# A helical minibinder against a bacterial lipocalin-family protein

The target is a bacterial protein with a lipocalin/cytosolic fatty-acid binding domain, and the binder is a 74-residue minibinder with three helices. Nothing here is measured: the structures are computed, and each effect on binding comes from how a structure prediction model rates the interface.

Target sequence: MSTHSLSIFNGWFLLILSMIPAFSFAQSPQTVPYVDLEKYAGKWFEIASFPKWFQRNCTETTAQYTLTAKGCVIVENRCICDTLTRKESYIKGKAWVVKESGNAKLKVQFFWPFTGKYWIIALADDYSYAVVGHPNKKSLWILSRTPKMDEALYQQILVKIKEQGFEVEKLKRTKQSP

Starting design: MSLQEELMQMFRGLLVVAQMVKDGELDAEQKALVKKTVKELDKKYGPYSEFGMFDWFLEFLEEEEEEEEEEEEQ

Modelled complex:
Amino acid sequence: MSTHSLSIFNGWFLLILSMIPAFSFAQSPQTVPYVDLEKYAGKWFEIASFPKWFQRNCTETTAQYTLTAKGCVIVENRCICDTLTRKESYIKGKAWVVKESGNAKLKVQFFWPFTGKYWIIALADDYSYAVVGHPNKKSLWILSRTPKMDEALYQQILVKIKEQGFEVEKLKRTKQSP
Amino acid sequence: MSLQEELMQMFRGLLVVAQMVKDGELDAEQKALVKKTVKELDKKYGPYSEFGMFDWFLEFLEEEEEEEEEEEEQ
């Protein structure tokens, strides 16, 4: 007497399991494993960023990060927002690390109580450049300790960022001080 | 810091929040909170603002809500 095969049901289960697509969930960018905040602090020049409609005329954009004794970071962003008058735009905020992120994920606040995500996704061993993005991939900044970045290095950074899923073609090069 | 410097810092902070809204970084509960917060600031500081920054921001939020509704209807 031929048994109705559990192998038919097992075959369908195996087929269903093998047919569960490897759904590519949108993967969050990977942050660097560790950031020494003392080395990260100080002045950064913006080399390029995704355009923001509030800031379309900003030149010479810089960020200054200052560690405080209480463990938060003072954030001071500046740019020249009128090339004729050279009027400076300035905003002050604060940041703090997300626990157990190796200091590579921060929350930044410019208007209480709202915070933005600040993820360090690339960092030079000598802290000469950094790449900061938002996990939704709609914000990206390429930062340098100097107002100019070597073009070969810039292109290498773009390859890394593109592999992380950022639309690098949207980057606008920031006009910097000489 | 003078009152006008504080108002300008608030305005620049509001521009950051507006960008966060455009980038989809705030959910509906957070948008409601920012709307409430800005309305309270408008009552307190609105008479001292030279260019109606709180009214501008509230209009911005209303326009973004209309755009979201149109996209959902499509």
């Amino acid at each position: 007497m031929s048994t109705h095969s559990l192998s038919i049901f097992n075959g369908w289960f195996l087929l269903i399991l093998s047919m569960i697509p490897a759904f590519s969930f949108a993967q969050s960018p990977q942050t660097v494993p560790y950031v020494d905040l003392e080395k990260y602090a100080g002045k950064w020049f913006e080399i390029a960023s995704f355009p923001k409609w509030f800031q379309r005329n900003c030149t010479e954009t810089t960020a200054q990060y200052t560690l405080t004794a209480k463990g938060c970071v003072i954030v001071e962003n500046r740019c020249i927002c009128d090339t004729l008058t050279r009027k400076e735009s300035y905003i002050k905020g604060k940041a703090w690390v997300v626990k157990e992120s190796g200091n590579a994920k921060l929350k930044v606040q410019f208007f209480w109580p709202f915070t933005g995500k600040y993820w360090i996704i690339a960092l030079a061993d000598d802290y000469s450049y950094a790449v900061v993005g938002h996990p939704n991939k709609k914000s990206l900044w390429i930062l340098s300790r100097t107002p100019k970045m070597d073009e070969a290095l810039y292109q290498q950074i773009l390859v890394k960022i593109k592999e992380q899923g950022f639309e690098v073609e949207k980057l606008k090069r920031t006009k910097q001080s000489p | 810091m003078s009152l006008q410097e504080e108002l300008m810092q608030m305005f620049r902070g509001l521009l950051v929040v507006a960008q966060m809204v455009k980038d989809g970084e705030l959910d509906a509960e957070q948008k409601a909170l920012v709307k409430k917060t800005v309305k309270e600031l408008d009552k307190k500081y609105g008479p001292y603002s030279e260019f109606g920054m709180f009214d501008w921001f509230l209009e911005f939020l209303e326009e973004e809500e209309e755009e979201e509704e149109e996209e959902e209807e499509q």

Helix 1 of the starting design makes most of the contacts. Its Gln9 and Arg12 hydrogen bond to the backbone of a target strand, at Lys92 and Tyr90. Further along, Leu15, Ala18 and Gln19 rest on target Phe54, while Leu14, Val16 and Val17 meet a loop carrying target Phe110, Phe111 and Phe114.

Near the end of that helix, binder Asp23 forms a salt bridge with target Lys52 and also contacts Asn136 and Lys138, and binder Glu25 lies against target His134. Helix 2 covers target Phe111 and Phe114, and helix 3 brings Trp56 to target Phe54. Each variant is built on the current lead, the best design so far, and compared with it.

## The two ends of helix 1

Leucine in place of binder Arg12 is predicted to boost binding. The arginine hydrogen bonds to the backbone of target Tyr90 and lies against Ile91, whereas leucine keeps only the Ile91 contact. A compact nonpolar side chain probably suits that isoleucine well enough to outweigh the lost bond. This variant becomes the current lead.

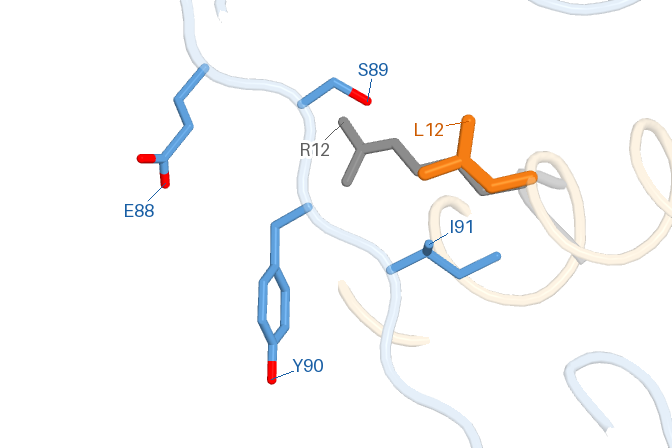
Leucine in place of binder Arg12 near target Tyr90 and Ile91, with the old side chain gray, the new one orange and target residues blue. The close-ups each come from a single predicted structure, whose polar contacts are dashed; a bond that most other predictions lack is treated as absent in the text.

Asparagine in place of Asp23, together with leucine in place of Val34, is expected to enhance affinity greatly. Asn23 keeps the backbone hydrogen bond to target Asn136 and the contact with Lys138, and adds a hydrogen bond to Ser139. Leu34, like the valine, sits on target Phe114. Binder Leu26 now reaches Phe114 too, and Met20 meets target Thr115 and Gly116, though Val17 leaves Phe111.

A neutral amide that can both donate and accept hydrogen bonds may suit this polar patch, and leucine may cover the ring more fully. Their shares cannot be separated, and both are carried forward.

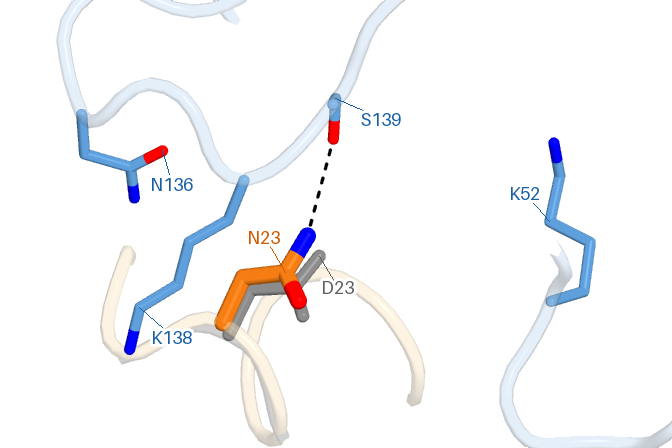
Asparagine in place of binder Asp23, with target Lys52, Asn136, Lys138 and Ser139.

## The loop from target Phe110 to Phe114

With serine in place of Leu15 and glutamine in place of Leu33, predicted affinity is lower. Ser15 still touches target Phe54, and Gln33 retains Phe114 but loses Pro113. Binder Glu25 also loses a hydrogen bond to target His134. Both replacements put polar groups against aromatic rings, a likely cost at either site, so the leucines stay.

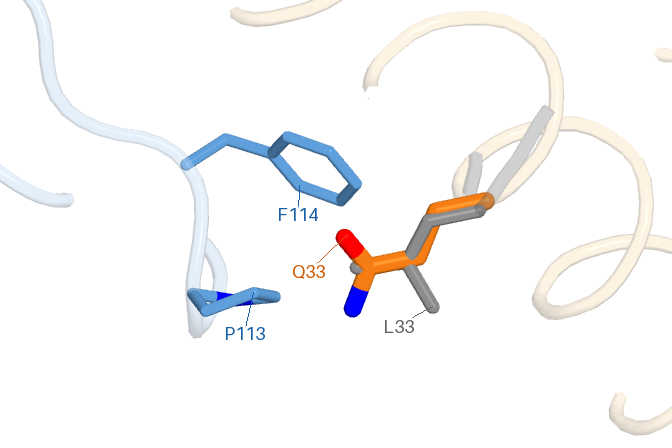
Glutamine in place of binder Leu33, beside target Pro113 and Phe114.

A variant with isoleucine in place of Thr37 is predicted to bind better. Threonine on helix 2 touches target Phe111, while isoleucine spans Phe111 and Phe114, and binder Val17 regains its contact with Phe111. Exchanging a hydroxyl for a larger hydrocarbon branch appears to fill the space between the rings. Ile37 joins the current lead.

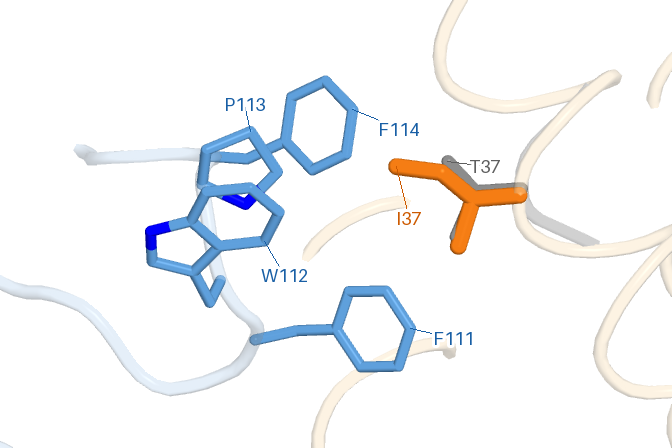
Isoleucine in place of binder Thr37, against the target loop from Phe111 to Phe114.

Tyrosine in place of Val17 is predicted to diminish binding. It keeps valine's contacts with target Phe111 and Phe114 and adds hydrogen bonds to the backbone of Phe111, Trp112 and Phe114. Binder Gln30 and Ile37 also gain contacts on this loop. However, binder Leu34 loses target Phe114, Met20 loses Thr115, and Glu25 loses its bond to His134. The large ring seems to disturb its neighbours by more than the new bonds repay, and valine is retained.

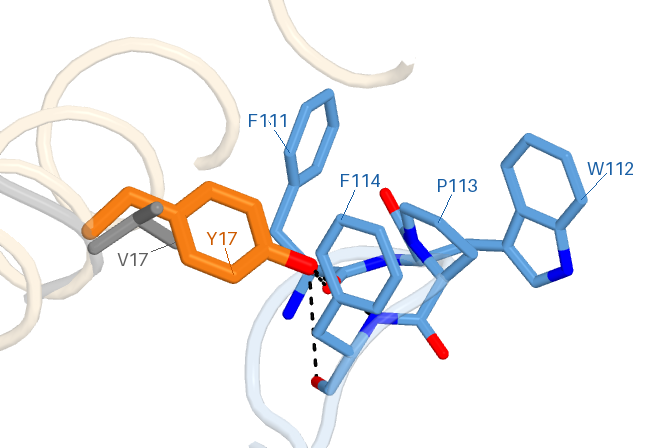
Tyrosine in place of binder Val17, with target Phe111, Trp112, Pro113 and Phe114.

## Around target His134 and along helix 2

Combining phenylalanine in place of Gly13 with methionine in place of Glu25 gives much lower predicted affinity. The model cannot place this variant reliably, so its contacts are unknown. In the current lead, Gly13 just grazes target Ile91, Phe110 and Phe111, and Glu25 hydrogen bonds to His134. A ring may not fit where glycine sits, and methionine cannot make a comparable bond. Either could be responsible, and neither is kept.

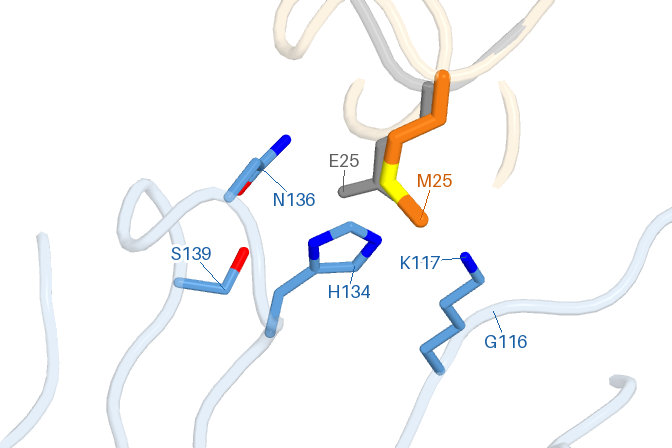
Methionine in place of binder Glu25, laid onto the earlier design's pose near target His134, Asn136 and Ser139.

Arginine in place of Lys39 leaves predicted affinity about the same. Neither side chain at this helix 2 position has a lasting contact with the target, and the charge is conserved. The bond from binder Glu25 to target His134 disappears here too, which suggests that it matters little by itself. The current lead stands.

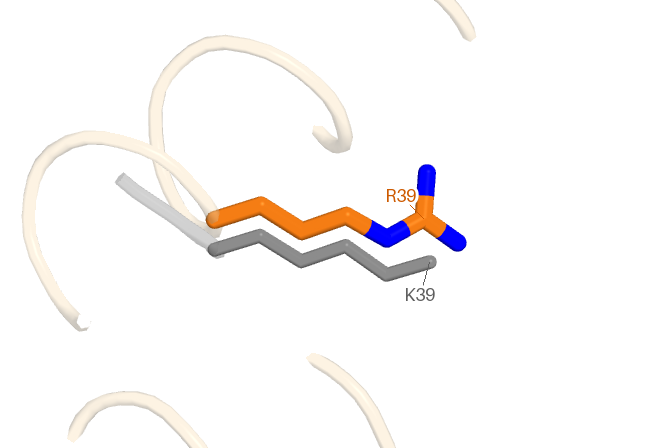
Arginine in place of binder Lys39, with no target residue close enough to draw.

Tryptophan in place of Asn23, paired with leucine in place of Ile37, is expected to reduce affinity sharply. Again, no dependable binding position emerges. Tryptophan may be too bulky for asparagine's site among target Asn136, Lys138 and Ser139, and leucine's different branching may fit less well between Phe111 and Phe114. The blame cannot be assigned, and both replacements are dropped.

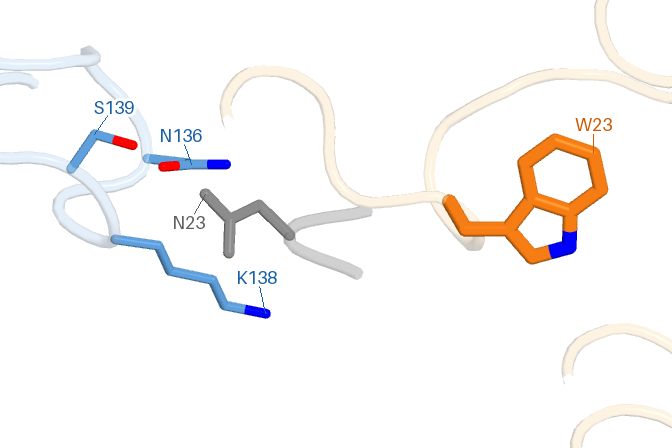
Tryptophan in place of binder Asn23, laid onto the earlier design's pose beside target Asn136, Lys138 and Ser139.

## Target Trp53 and Phe54

With phenylalanine in place of Trp56, the binder is predicted to bind about as well as before. In the current lead this helix 3 tryptophan rests on target Trp53. Phenylalanine touches both Trp53 and Phe54, while binder Val17 loses target Phe111. Either aromatic side chain seems adequate, and Trp56 remains.

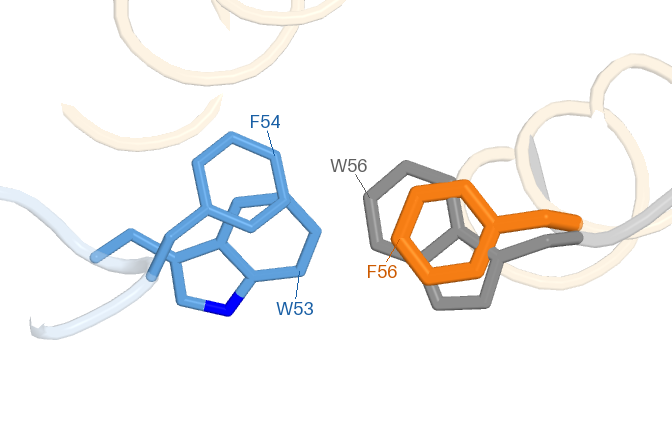
Phenylalanine in place of binder Trp56, next to target Trp53 and Phe54.

Predicted affinity is far lower with tryptophan in place of Gln19. Glutamine lies along target Lys52 and hydrogen bonds to the backbone of Trp53. Tryptophan touches Lys52, Trp53 and Phe54 but gives up that bond, and binder Lys22 and Phe60 both lose contact with Trp53. The site apparently needs a slim polar side chain that leaves room for its neighbours, so Gln19 stays.

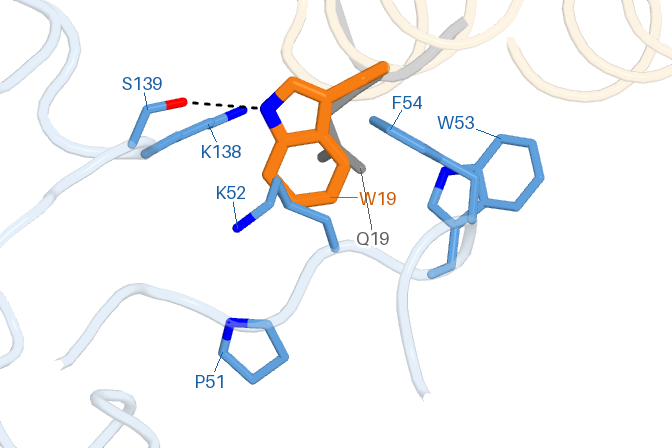
Tryptophan in place of binder Gln19, with target Lys52, Trp53 and Phe54.

## The loop before helix 3, and the binder's tail

Alanine in place of Ser49 and proline in place of Phe51 are together predicted to boost binding. Neither loop position holds a steady target contact before or after. Elsewhere, binder Val17 loses target Phe114, and Met20 loses Thr115 and Gly116, so the contacts do not explain the gain. Proline might stiffen the loop, but that is conjecture. The pair enters the current lead.

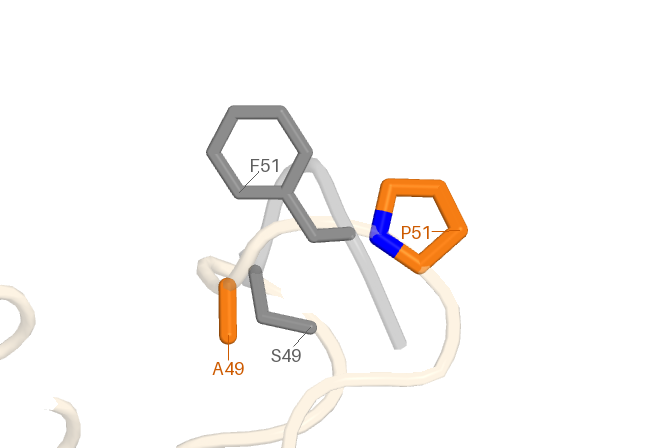
Alanine in place of binder Ser49 and proline in place of Phe51, with no target residue near enough to draw.

Alanine in place of Glu73 makes no appreciable difference to predicted binding. This position at the end of helix 3 has no persistent target contact in either form, so removing a charge from the acidic tail probably goes unfelt. The replacement is not adopted.

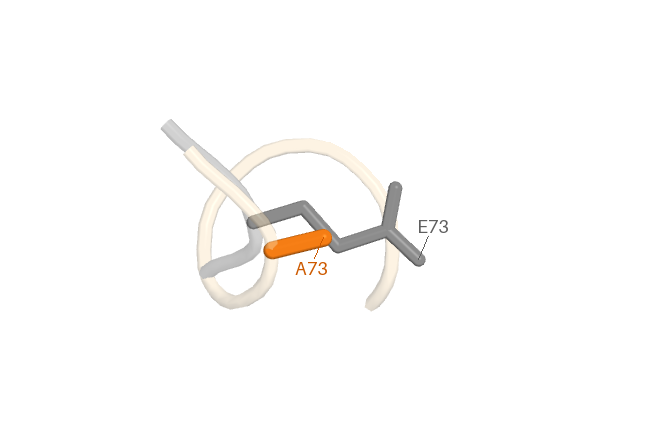
Alanine in place of binder Glu73, with no target residue within drawing range.

## The strand around target Ile91

Predicted affinity is essentially unchanged by glutamate in place of Met8. Methionine makes no steady contact, and glutamate only brushes target Lys87, while binder Gln9 gains a contact with Ile91. The opposite charges seem to meet too loosely to help, and Met8 is kept.

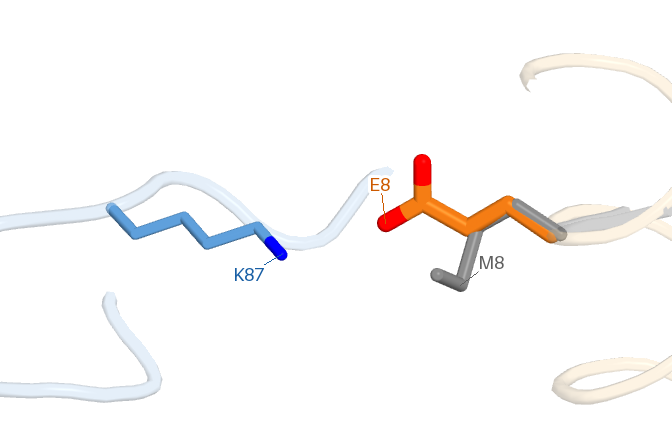
Glutamate in place of binder Met8, near target Lys87.

A variant with isoleucine in place of Gln9 and glutamate in place of Gly13 is predicted to bind worse. Glutamine hydrogen bonds to the backbone of target Tyr90 and Lys92, whereas isoleucine has no lasting contact. Glu13 brings a charge against target Phe111, which glycine hardly touches. Either replacement could outweigh the contacts that binder Val17 and Met20 regain with target Phe114 and Thr115. Both are set aside.

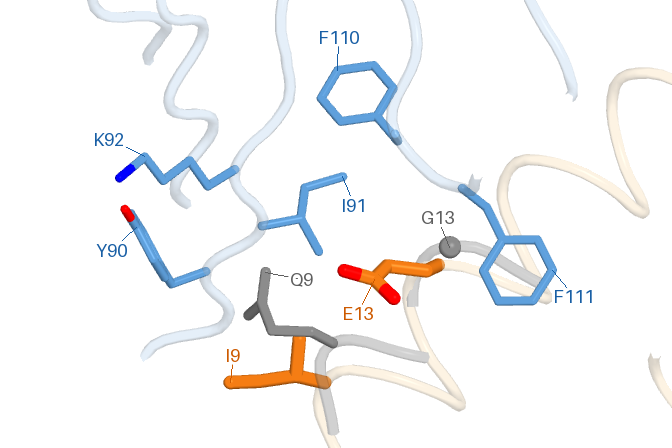
Glutamate in place of binder Gly13 and isoleucine in place of Gln9, with target Tyr90, Ile91, Lys92, Phe110 and Phe111.

## Side chains across the three helices

Lysine in place of both Ala32 and Glu67 is expected to leave affinity much as it is. Neither position, on helices 2 and 3 respectively, engages the target steadily before or after. Added positive charge here seems immaterial, and the current lead is unchanged.

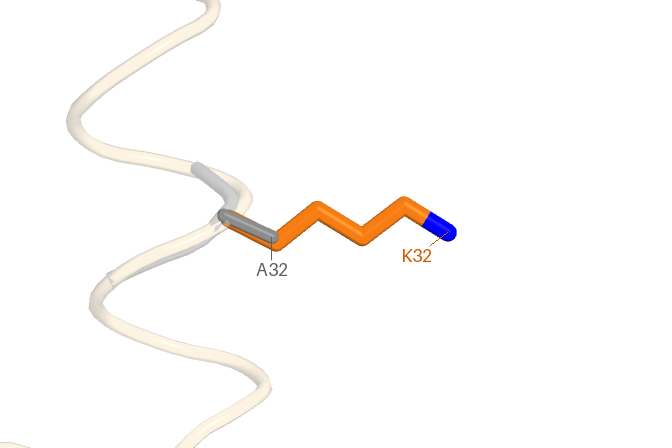
Lysine in place of binder Ala32, with no target residue close enough to show.

Arginine in place of Lys22, with lysine in place of Phe60, is predicted to diminish binding. Both original side chains rest on target Trp53. Arg22 still does, but Lys60 touches Phe54 instead. Binder Gln19, Val17 and Met20 gain contacts with target Trp53, Phe114 and Thr115, respectively. Losing the aromatic partner of Trp53 is a plausible cause, though it is not isolated, and neither replacement is kept.

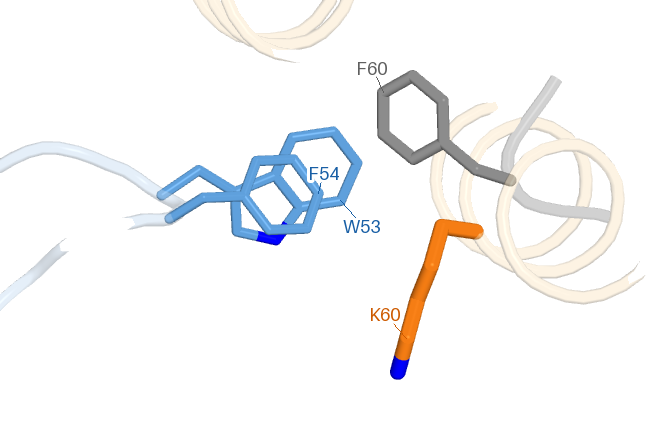
Lysine in place of binder Phe60, beside target Trp53 and Phe54.

The binder is predicted to bind far worse with glutamate in place of Lys22 and aspartate in place of Glu25. Glu22 hydrogen bonds to target Trp53, where lysine lay against the ring. Asp25 keeps the His134 contact and adds hydrogen bonds to His134 and Asn136. Binder Val16, Val17 and Ala18 gain aromatic contacts, but Gln9 loses its bond to target Lys92.

The contacts do not readily explain so large a drop. The aromatic ring may prefer a neighbouring positive charge, or the shorter aspartate may pull helix 1 out of position. The variant is not carried forward.

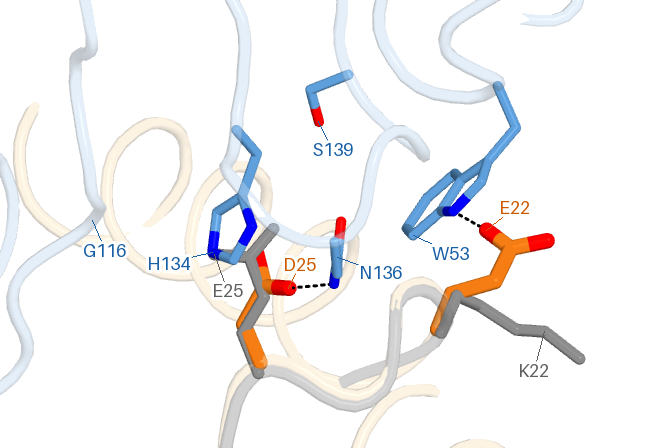
Aspartate in place of binder Glu25 and glutamate in place of Lys22, with target Trp53, His134 and Asn136.

Isoleucine in place of Leu34 and phenylalanine in place of Leu41 yield about the same predicted affinity. Ile34 adds target Phe111 to the existing Phe114 contact, and Phe41 meets Phe111 as leucine does. These positions appear to tolerate some variety in nonpolar shape, and the current lead holds.

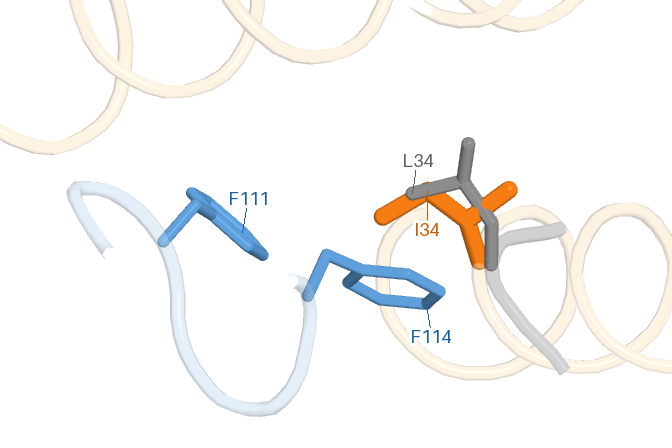
Isoleucine in place of binder Leu34, against target Phe111 and Phe114.

## What the target wants from a binder

The best design overall carries Leu12, Asn23, Leu34, Ile37, Ala49 and Pro51. It is predicted to bind far better than the starting design, and its interface is modelled with confidence.

Final design: MSLQEELMQMFLGLLVVAQMVKNGELDAEQKALLKKIVKELDKKYGPYAEPGMFDWFLEFLEEEEEEEEEEEEQ

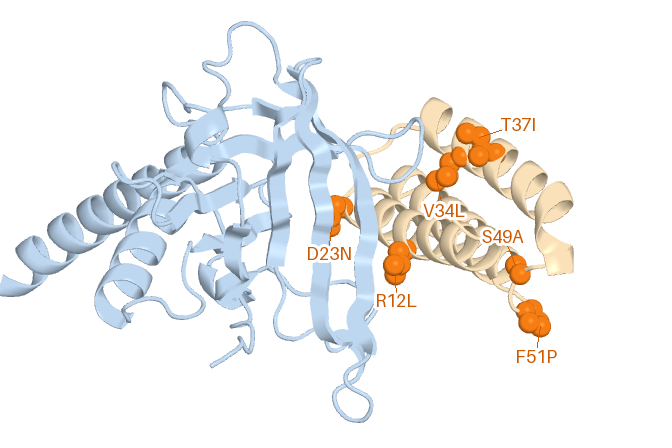
The whole final complex, with the target pale blue, the binder pale orange and side chains that differ from the start as orange spheres.

The predictions favor aliphatic cover over the target's Phe110 to Phe114 loop, supplied by binder Leu14, Val16, Val17, Leu26, Leu33, Leu34, Ile37 and Leu41. Isoleucine at binder position 37 has direct support, as does leucine at position 12 against target Ile91. Around target Trp53 and Phe54, the favored arrangement is binder Leu15, Lys22 and Phe60, although each was altered only as part of a pair.

The predictions also favor modest polar side chains at particular sites. Binder Gln9 bonds to the backbone of target Tyr90 and Lys92, Gln19 to the backbone of Trp53, and Asn23 to Ser139, while Glu25 rests on His134. The Gln19 preference is the only one of these tested alone. Ala49 and Pro51 are favored together, for reasons the contacts leave open.

The clearest things to avoid are tyrosine at binder position 17 and tryptophan at 19. Paired replacements also caution against enlarging Gly13 or Asn23, making Leu15, Leu33 or Phe60 polar, and reversing the charge at Lys22. Replacements at binder positions 8, 32, 39, 67 and 73 offer no predicted gain, and extra hydrogen bonds alone are a poor guide to predicted affinity.